# Mutating a nanobody against ribosomal protein bS6

The target is small ribosomal subunit protein bS6 from Candidatus Roizmanbacteria.

Target sequence: MTQTNLDAYEIVFITKDKDSKALETMTDLISEFGGKIEKKDSWGVKKFYFPIKKEIQGAYFNCFFSLQKSNLKALTKKLDYSENLLRFLLLKVNK

Starting nanobody, numbered sequentially along the chain: QVQLQESGGGLVQAGGSLRLSCTASGRTFSRYEMGWFRQAPGKEREFVATVDWTGRSTDYADSVKGRFTISRDNAKNTVYLQMNSLKPEDTAVYYCAAYDLFPPNPDDNTVYWGQGTQVTVSS

In silico complex, binder last:
Amino acid sequence: MTQTNLDAYEIVFITKDKDSKALETMTDLISEFGGKIEKKDSWGVKKFYFPIKKEIQGAYFNCFFSLQKSNLKALTKKLDYSENLLRFLLLKVNK
Amino acid sequence: QVQLQESGGGLVQAGGSLRLSCTASGRTFSRYEMGWFRQAPGKEREFVATVDWTGRSTDYADSVKGRFTISRDNAKNTVYLQMNSLKPEDTAVYYCAAYDLFPPNPDDNTVYWGQGTQVTVSS
Repeated sequence: MTQTNLDAYEIVFITKDKDSKALETMTDLISEFGGKIEKKDSWGVKKFYFPIKKEIQGAYFNCFFSLQKSNLKALTKKLDYSENLLRFLLLKVNK
Repeated sequence: QVQLQESGGGLVQAGGSLRLSCTASGRTFSRYEMGWFRQAPGKEREFVATVDWTGRSTDYADSVKGRFTISRDNAKNTVYLQMNSLKPEDTAVYYCAAYDLFPPNPDDNTVYWGQGTQVTVSS
């Protein structure tokens, strides 16, 4: 079964990197899995209340994109392995 | 909103072990960074340990490394602190904490605390 439908997603993520390369890296990765970037933002650096992977602060980013559901697991596995990515929250956006 | 309930505290002799539990009520437990803090009488609350949402990434205060182990069971909405080789210096009220890294307003303080459980280590 070939699926041509794209689902909408939002990812909010936190990196060690304070510049916009982190956002480009994420959007390139999403595109590599066939995703289409709808909106992206940088939310700046925020201090943590307690350490996250020994970091006391991180750079926050947000990205809305569409992706075939069949590619989501592969994307998520790649994100889980990323060393510069401190945390991420991936949410499906409405249907 | 998340509500946290600690258990497992008590009196133990130096060299002994205790296991603390913290059960969360709420549907978003798997989104929180979970941690343990402690506060001894007359001292500031101090960081003890954290664990990420997957249970795989942990961090510890230097004073407890090698003796304490944090873990979580997302199916049970529970975080644990296994405390081995306890010392009198570990005597404190231990607090479970849930940290929302992704609050709706990024400038808000989003740490939720339990009521605490007393751990007393006698020499």

All structures and binding effects here are computed, not measured.

## T54N/S57R/P103Y

Swap in T54N/S57R/P103Y and the predicted result is a stronger binder. All three positions previously made little contact. In CDR2, N54 now hydrogen-bonds to target D80, and R57 to the backbone of target L79, S82 and L85. In CDR3, Y103 hydrogen-bonds to target E10 and rests against V12 and W43. Any of these could contribute. This mutant becomes the template, the best design so far.

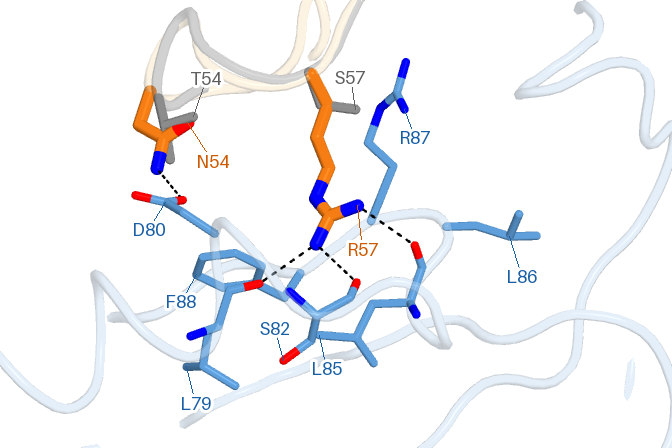
S57R and T54N near target L79, D80, S82 and L85, with the old binder laid onto the new pose, old side chains gray, new ones orange and target residues blue. Dashes in these pictures mark polar contacts in a single prediction; only those that persist from model to model count as bonds in the text.

## L101F/Y103E

With L101F/Y103E, the template is predicted to remain the better binder. CDR3 residue 101 trades target R87 for F50, while E103 loses the tyrosine's steady contacts. Glutamate probably suits neither the hydrophobic patch nor the acidic target E10.

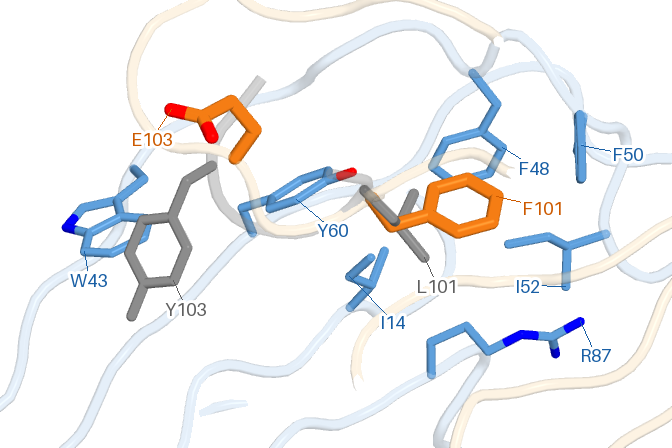
L101F and Y103E with target I14, W43, F50 and R87.

## R31T/V111M

R31T/V111M is classed as enhancing predicted affinity. CDR1 residue 31 shifts from target L91 to L89. In CDR3, the longer M111 keeps target Y49 and also reaches F50, plausibly burying more aromatic surface. Both mutations join the template.

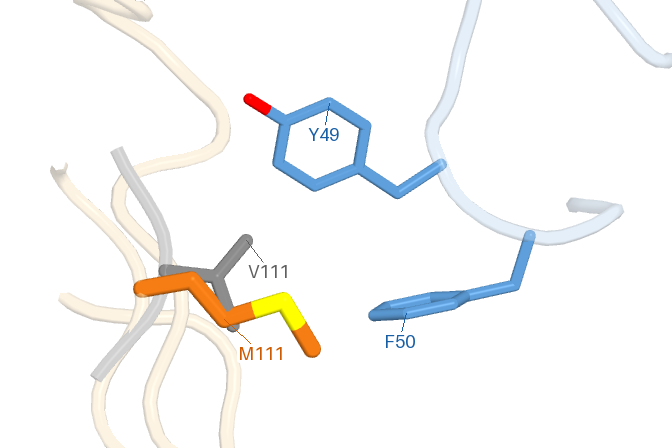
V111M with target Y49 and F50.

## N105S/T110L

Carrying N105S/T110L, the nanobody is expected to bind as before. Both CDR3 sites are peripheral: 105 has no steady contact either way, and 110 still only grazes target Y49. The template stays.

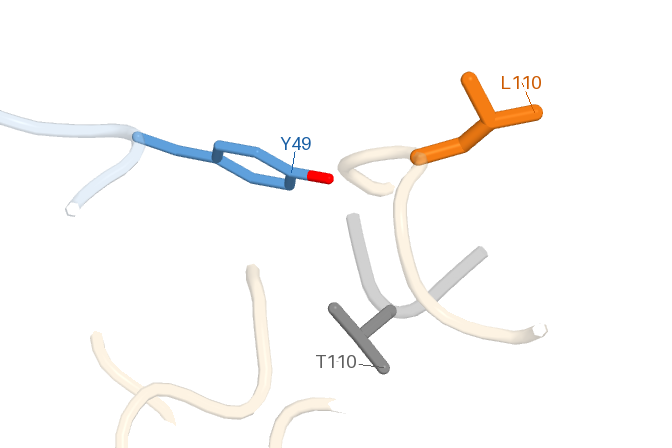
T110L beside target Y49, with the old binder laid onto the new pose.

## Y32I/W53P

Swap in Y32I/W53P and modelled binding roughly equals the template's. CDR1 residue 32 remains without steady contact. In CDR2, P53 keeps target L89 but gives up the tryptophan's packing and hydrogen bond at F88, which therefore seem dispensable. Neither mutation is kept.

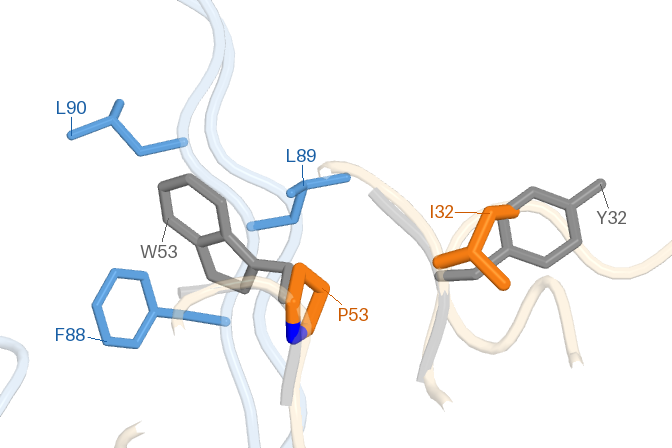
W53P and Y32I near target F88, L89 and L90.

## W53Y/L101Q/F102E

If W53Y/L101Q/F102E is introduced, the template is predicted to be by far the better binder. Y53 loses target F88, Q101 leaves I14, I52 and R87, and E102 leaves I14 and F88. A salt bridge from E102 to target R87 apparently cannot replace the hydrophobic packing of this CDR3 pair.

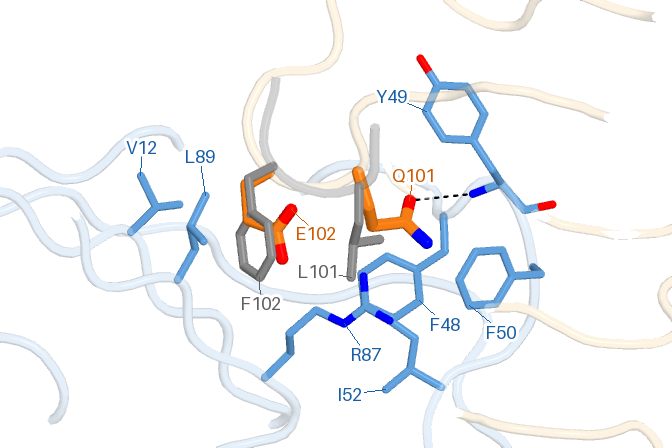
F102E and L101Q with target V12, F48, Y49 and R87.

## W53P/D100N/T110L

W53P/D100N/T110L falls in the affinity-enhancing class, by prediction. P53 again keeps only target L89, and neither N100 nor L110 makes steady contact. Elsewhere, binder T31 gains target L91, E33 settles against R87, and Y99 hydrogen-bonds to the Y49 backbone.

W53P and T110L each appeared in neutral mutants, making the removal of CDR3's D100 charge a candidate cause, but it is never tested alone. The mutated residues' own contacts do not explain the gain. All three enter the template.

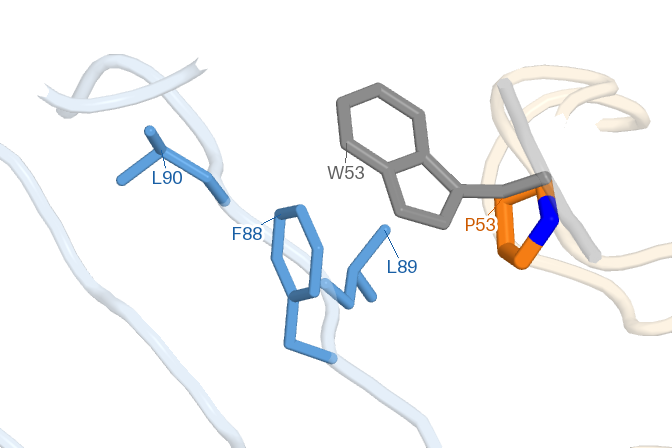
W53P with target F88, L89 and L90.

## E33W/L101F

Bearing E33W/L101F, the nanobody is expected to bind far less readily. No reliable complex emerges, so the new contacts are unknown. Tryptophan cannot make the salt bridge from CDR1's E33 to target R87, and two larger side chains may crowd the site.

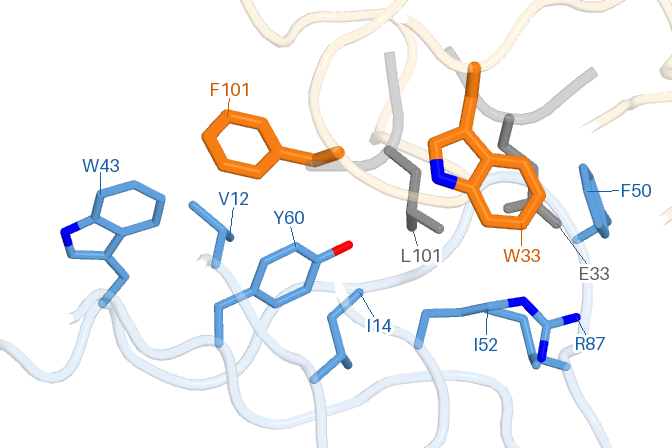
L101F and E33W near target F50, I52 and R87.

## T58E/Y103F

Swap in T58E/Y103F and the predicted binder is weaker. CDR2 residue 58 still only brushes target R87. F103 keeps target V12 and W43 and adds L89 and L91, but has no hydroxyl for E10. That hydrogen bond may be worth more than the extra packing.

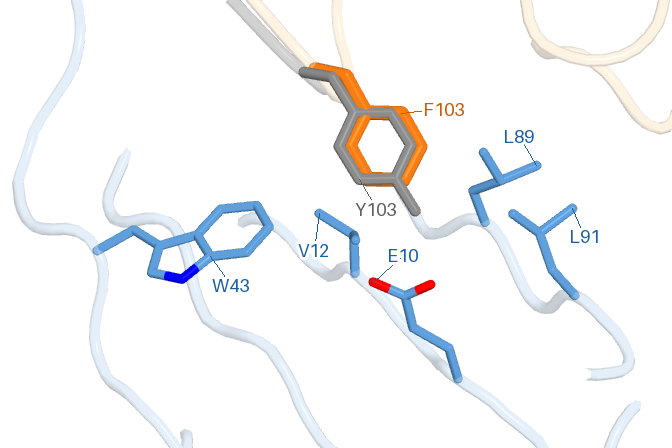
Y103F with target E10, V12, W43, L89 and L91.

## R56Y/Y99F/F102L

With R56Y/Y99F/F102L, the template wins the predicted comparison by a wide margin. CDR2's Y56 still touches target D80 but loses the salt bridge. F99 keeps its packing without the hydrogen bond to target Y49's backbone. L102 retains the same partners with a smaller side chain. Similar packing evidently need not mean similar predicted binding.

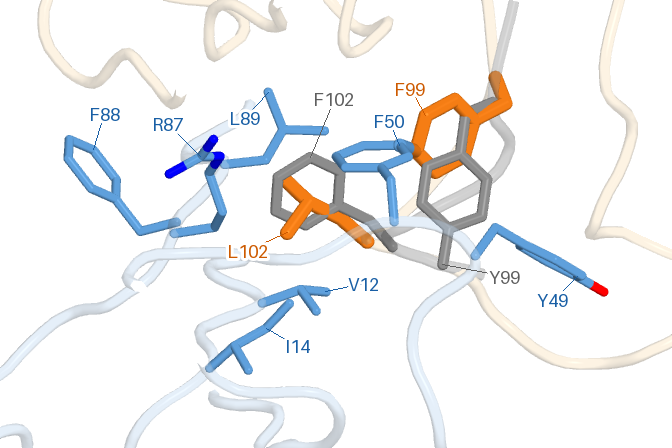
F102L and Y99F with target V12, I14, Y49, F50 and F88.

## R57K/Y99L

R57K/Y99L is classed as reducing predicted affinity. Arginine 57 bonded to the backbone of target L79, D80, S82 and L85, whereas lysine keeps only the D80 bond. Charge alone probably cannot replace arginine's spread of hydrogen-bond donors. L99 also loses target Y49, retaining F50.

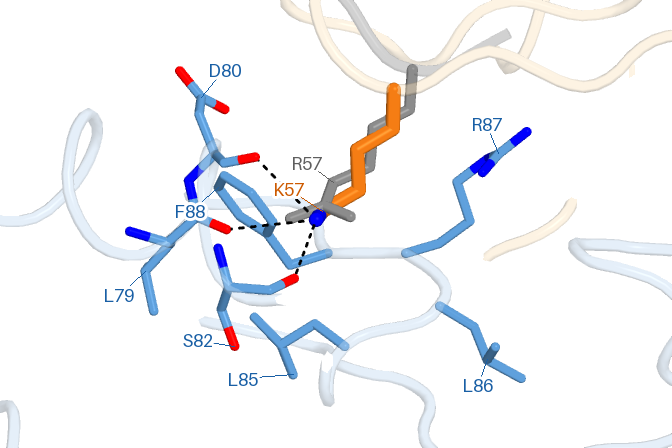
R57K with target L79, D80, S82 and L85.

## D59S/L101M/Y103W

Carrying D59S/L101M/Y103W, the nanobody should, by the model, bind far less readily. CDR2's S59 surrenders the salt bridge to target R87 and the hydrogen bond to K53's backbone. M101 preserves leucine's contacts, while W103 packs more widely but no longer hydrogen-bonds to target E10. The polar losses are the likelier cause.

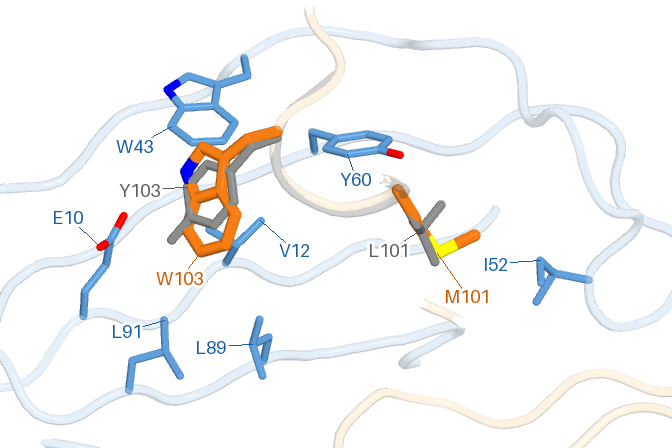
L101M and Y103W with target E10, W43, I52 and Y60.

## R57Y/L101R/Y103F

Swap in R57Y/L101R/Y103F and the computed result is a much weaker binder. Y57 drops the backbone hydrogen bonds, and F103 the bond to target E10. R101 brings positive charge near target R87, which may repel it, and binder E33 loses its salt bridge there.

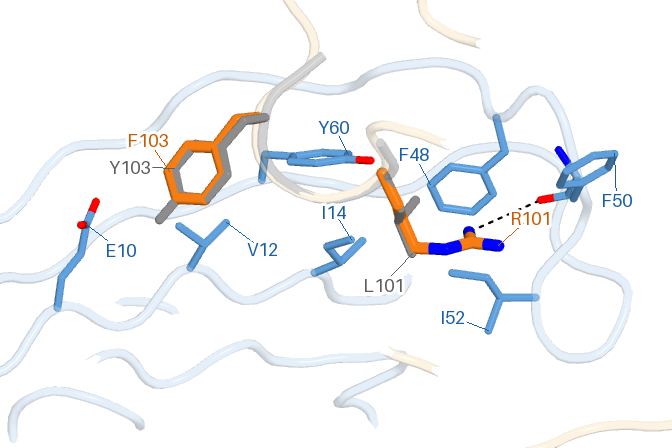
L101R and Y103F with target E10, V12, I14 and I52.

## R57W/D59Q/Y99T

If R57W/D59Q/Y99T is made, the template keeps the predicted advantage. W57 leans on target I52 and R87 without arginine's hydrogen bonds. Q59 bonds to the backbone of target P51 and K53 but cannot form a salt bridge with R87. T99 seems too short to engage target Y49 and F50.

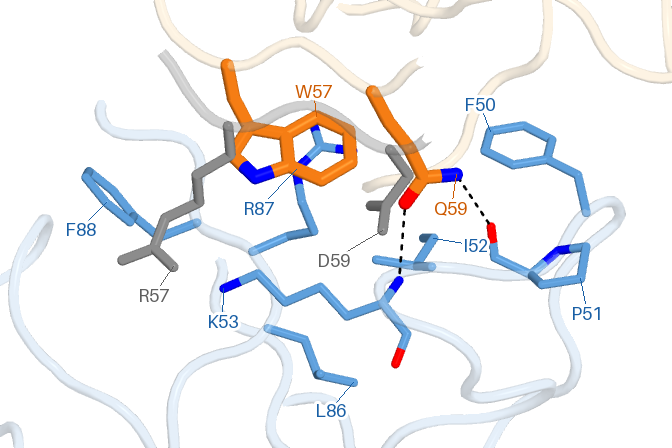
R57W and D59Q with target P51, I52, K53 and R87.

## N54R/F102L

N54R/F102L is predicted to be affinity-reducing. Residue 54, by now only marginally in contact, gains a salt bridge to target D80 and touches T76 and F88. However, L102 this time loses target I14, R87 and F88, suggesting that leucine fills the site less dependably than phenylalanine.

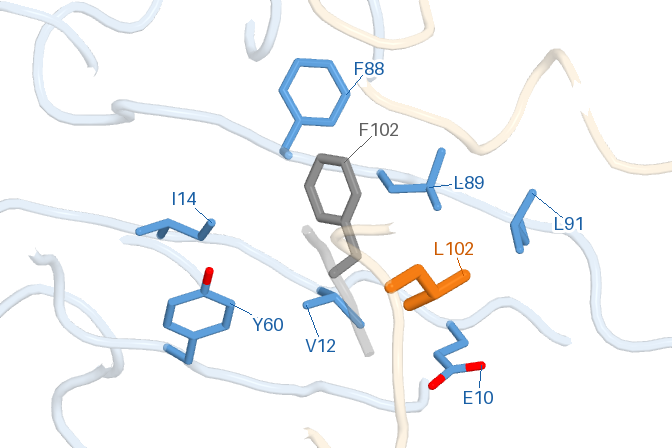
F102L with target V12, I14, F88 and L89.

## F102P/P104A

Bearing F102P/P104A, the nanobody is modelled as binding far less readily. P102 all but vacates the phenylalanine's site, and A104 gives up target K46 and Y60. Moving a proline may also reshape CDR3.

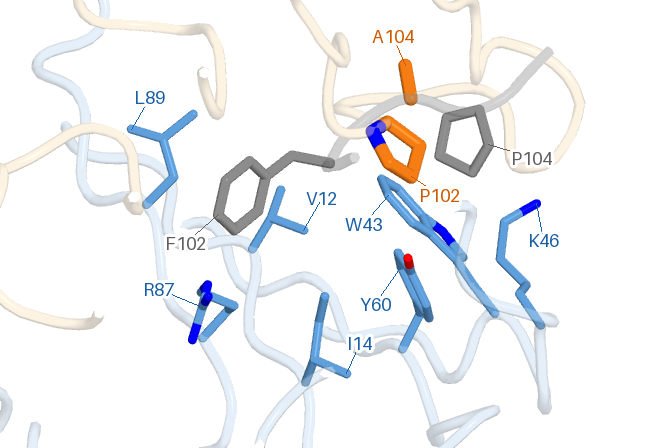
F102P and P104A with target V12, W43, K46 and Y60.

## Y99K/L101I

Swap in Y99K/L101I and predicted binding is much weaker. K99 still touches target Y49 but loses the backbone hydrogen bond and F50. I101 loses target I14 and I52, perhaps because isoleucine branches closer to the backbone than leucine does.

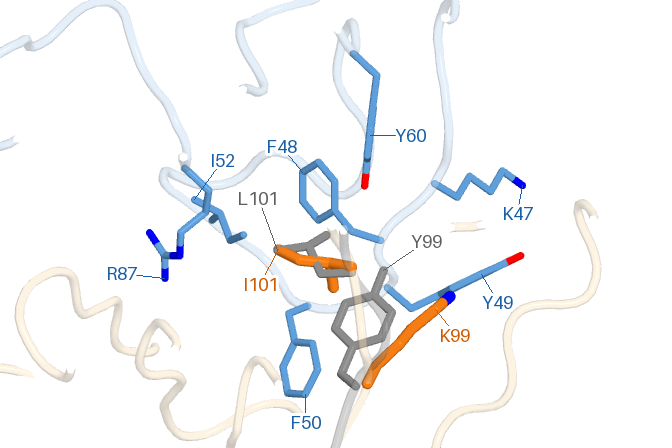
L101I and Y99K with target F48, Y49, F50 and I52.

## D59E/Y103I

With D59E/Y103I, the template is expected to be much the better binder. E59 keeps its charge yet loses the salt bridge to target R87, suggesting that length matters. I103 loses target E10 and V12 and only skims W43.

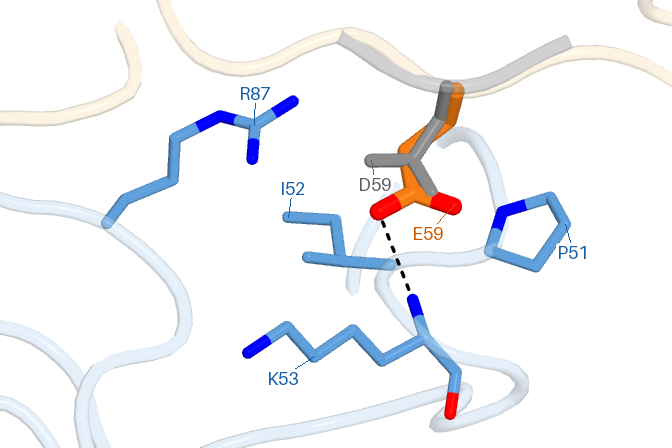
D59E with target P51, I52, K53 and R87.

## T58I/Y103K

T58I/Y103K is classed as lowering predicted affinity. Residue 58 remains marginal. K103 could in principle pair with target E10, but it does not, and it abandons the tyrosine's packing against V12 and W43.

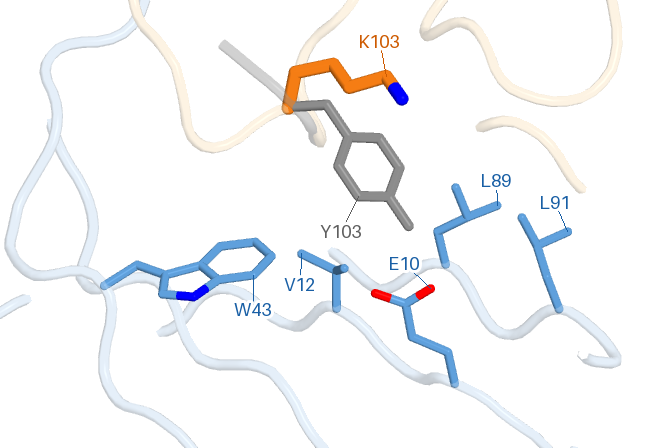
Y103K with target E10, V12 and W43.

## The final design

The best design carries R31T/W53P/T54N/S57R/D100N/P103Y/T110L/V111M. It is predicted to bind far better than the starting nanobody, with a confidently modelled interface.

Final sequence: QVQLQESGGGLVQAGGSLRLSCTASGRTFSTYEMGWFRQAPGKEREFVATVDPNGRRTDYADSVKGRFTISRDNAKNTVYLQMNSLKPEDTAVYYCAAYNLFYPNPDDNLMYWGQGTQVTVSS

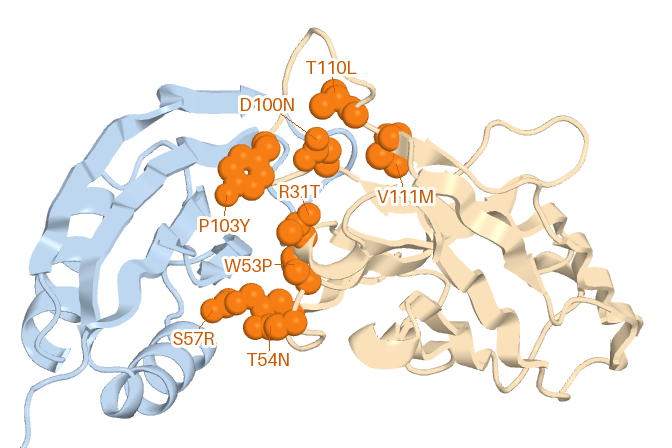
The final complex, with the target pale blue, the binder pale orange and side chains that differ from the start as orange spheres.

## What this target wants

Because mutations always come in groups, these preferences are inferences. The predictions favor a hydrophobic CDR3 centre: leucine at 101 against target I14, F48 and I52, and phenylalanine at 102 over target V12, I14, F88 and L89. They favor tyrosines on either side, combining ring packing with a hydrogen bond: binder Y99 at target Y49 and F50, and binder Y103 at target E10, V12 and W43. Binder P104, M111 and framework aromatics extend the packing.

Around this centre, they favor acidic binder E33 and D59 paired with target R87, binder R56 paired with target D80, and arginine at 57 for the target backbone from L79 to L85. Binder positions 32, 53, 105 and 110 appear more tolerant.

The predictions argue against polar or charged side chains at binder 101 and 102, shrinking 102, and trading hydrogen bonds or salt bridges for bulk. Even the conservative changes Y99F, Y103F, R57K, D59E and L101I appear only in mutants with weaker predicted binding.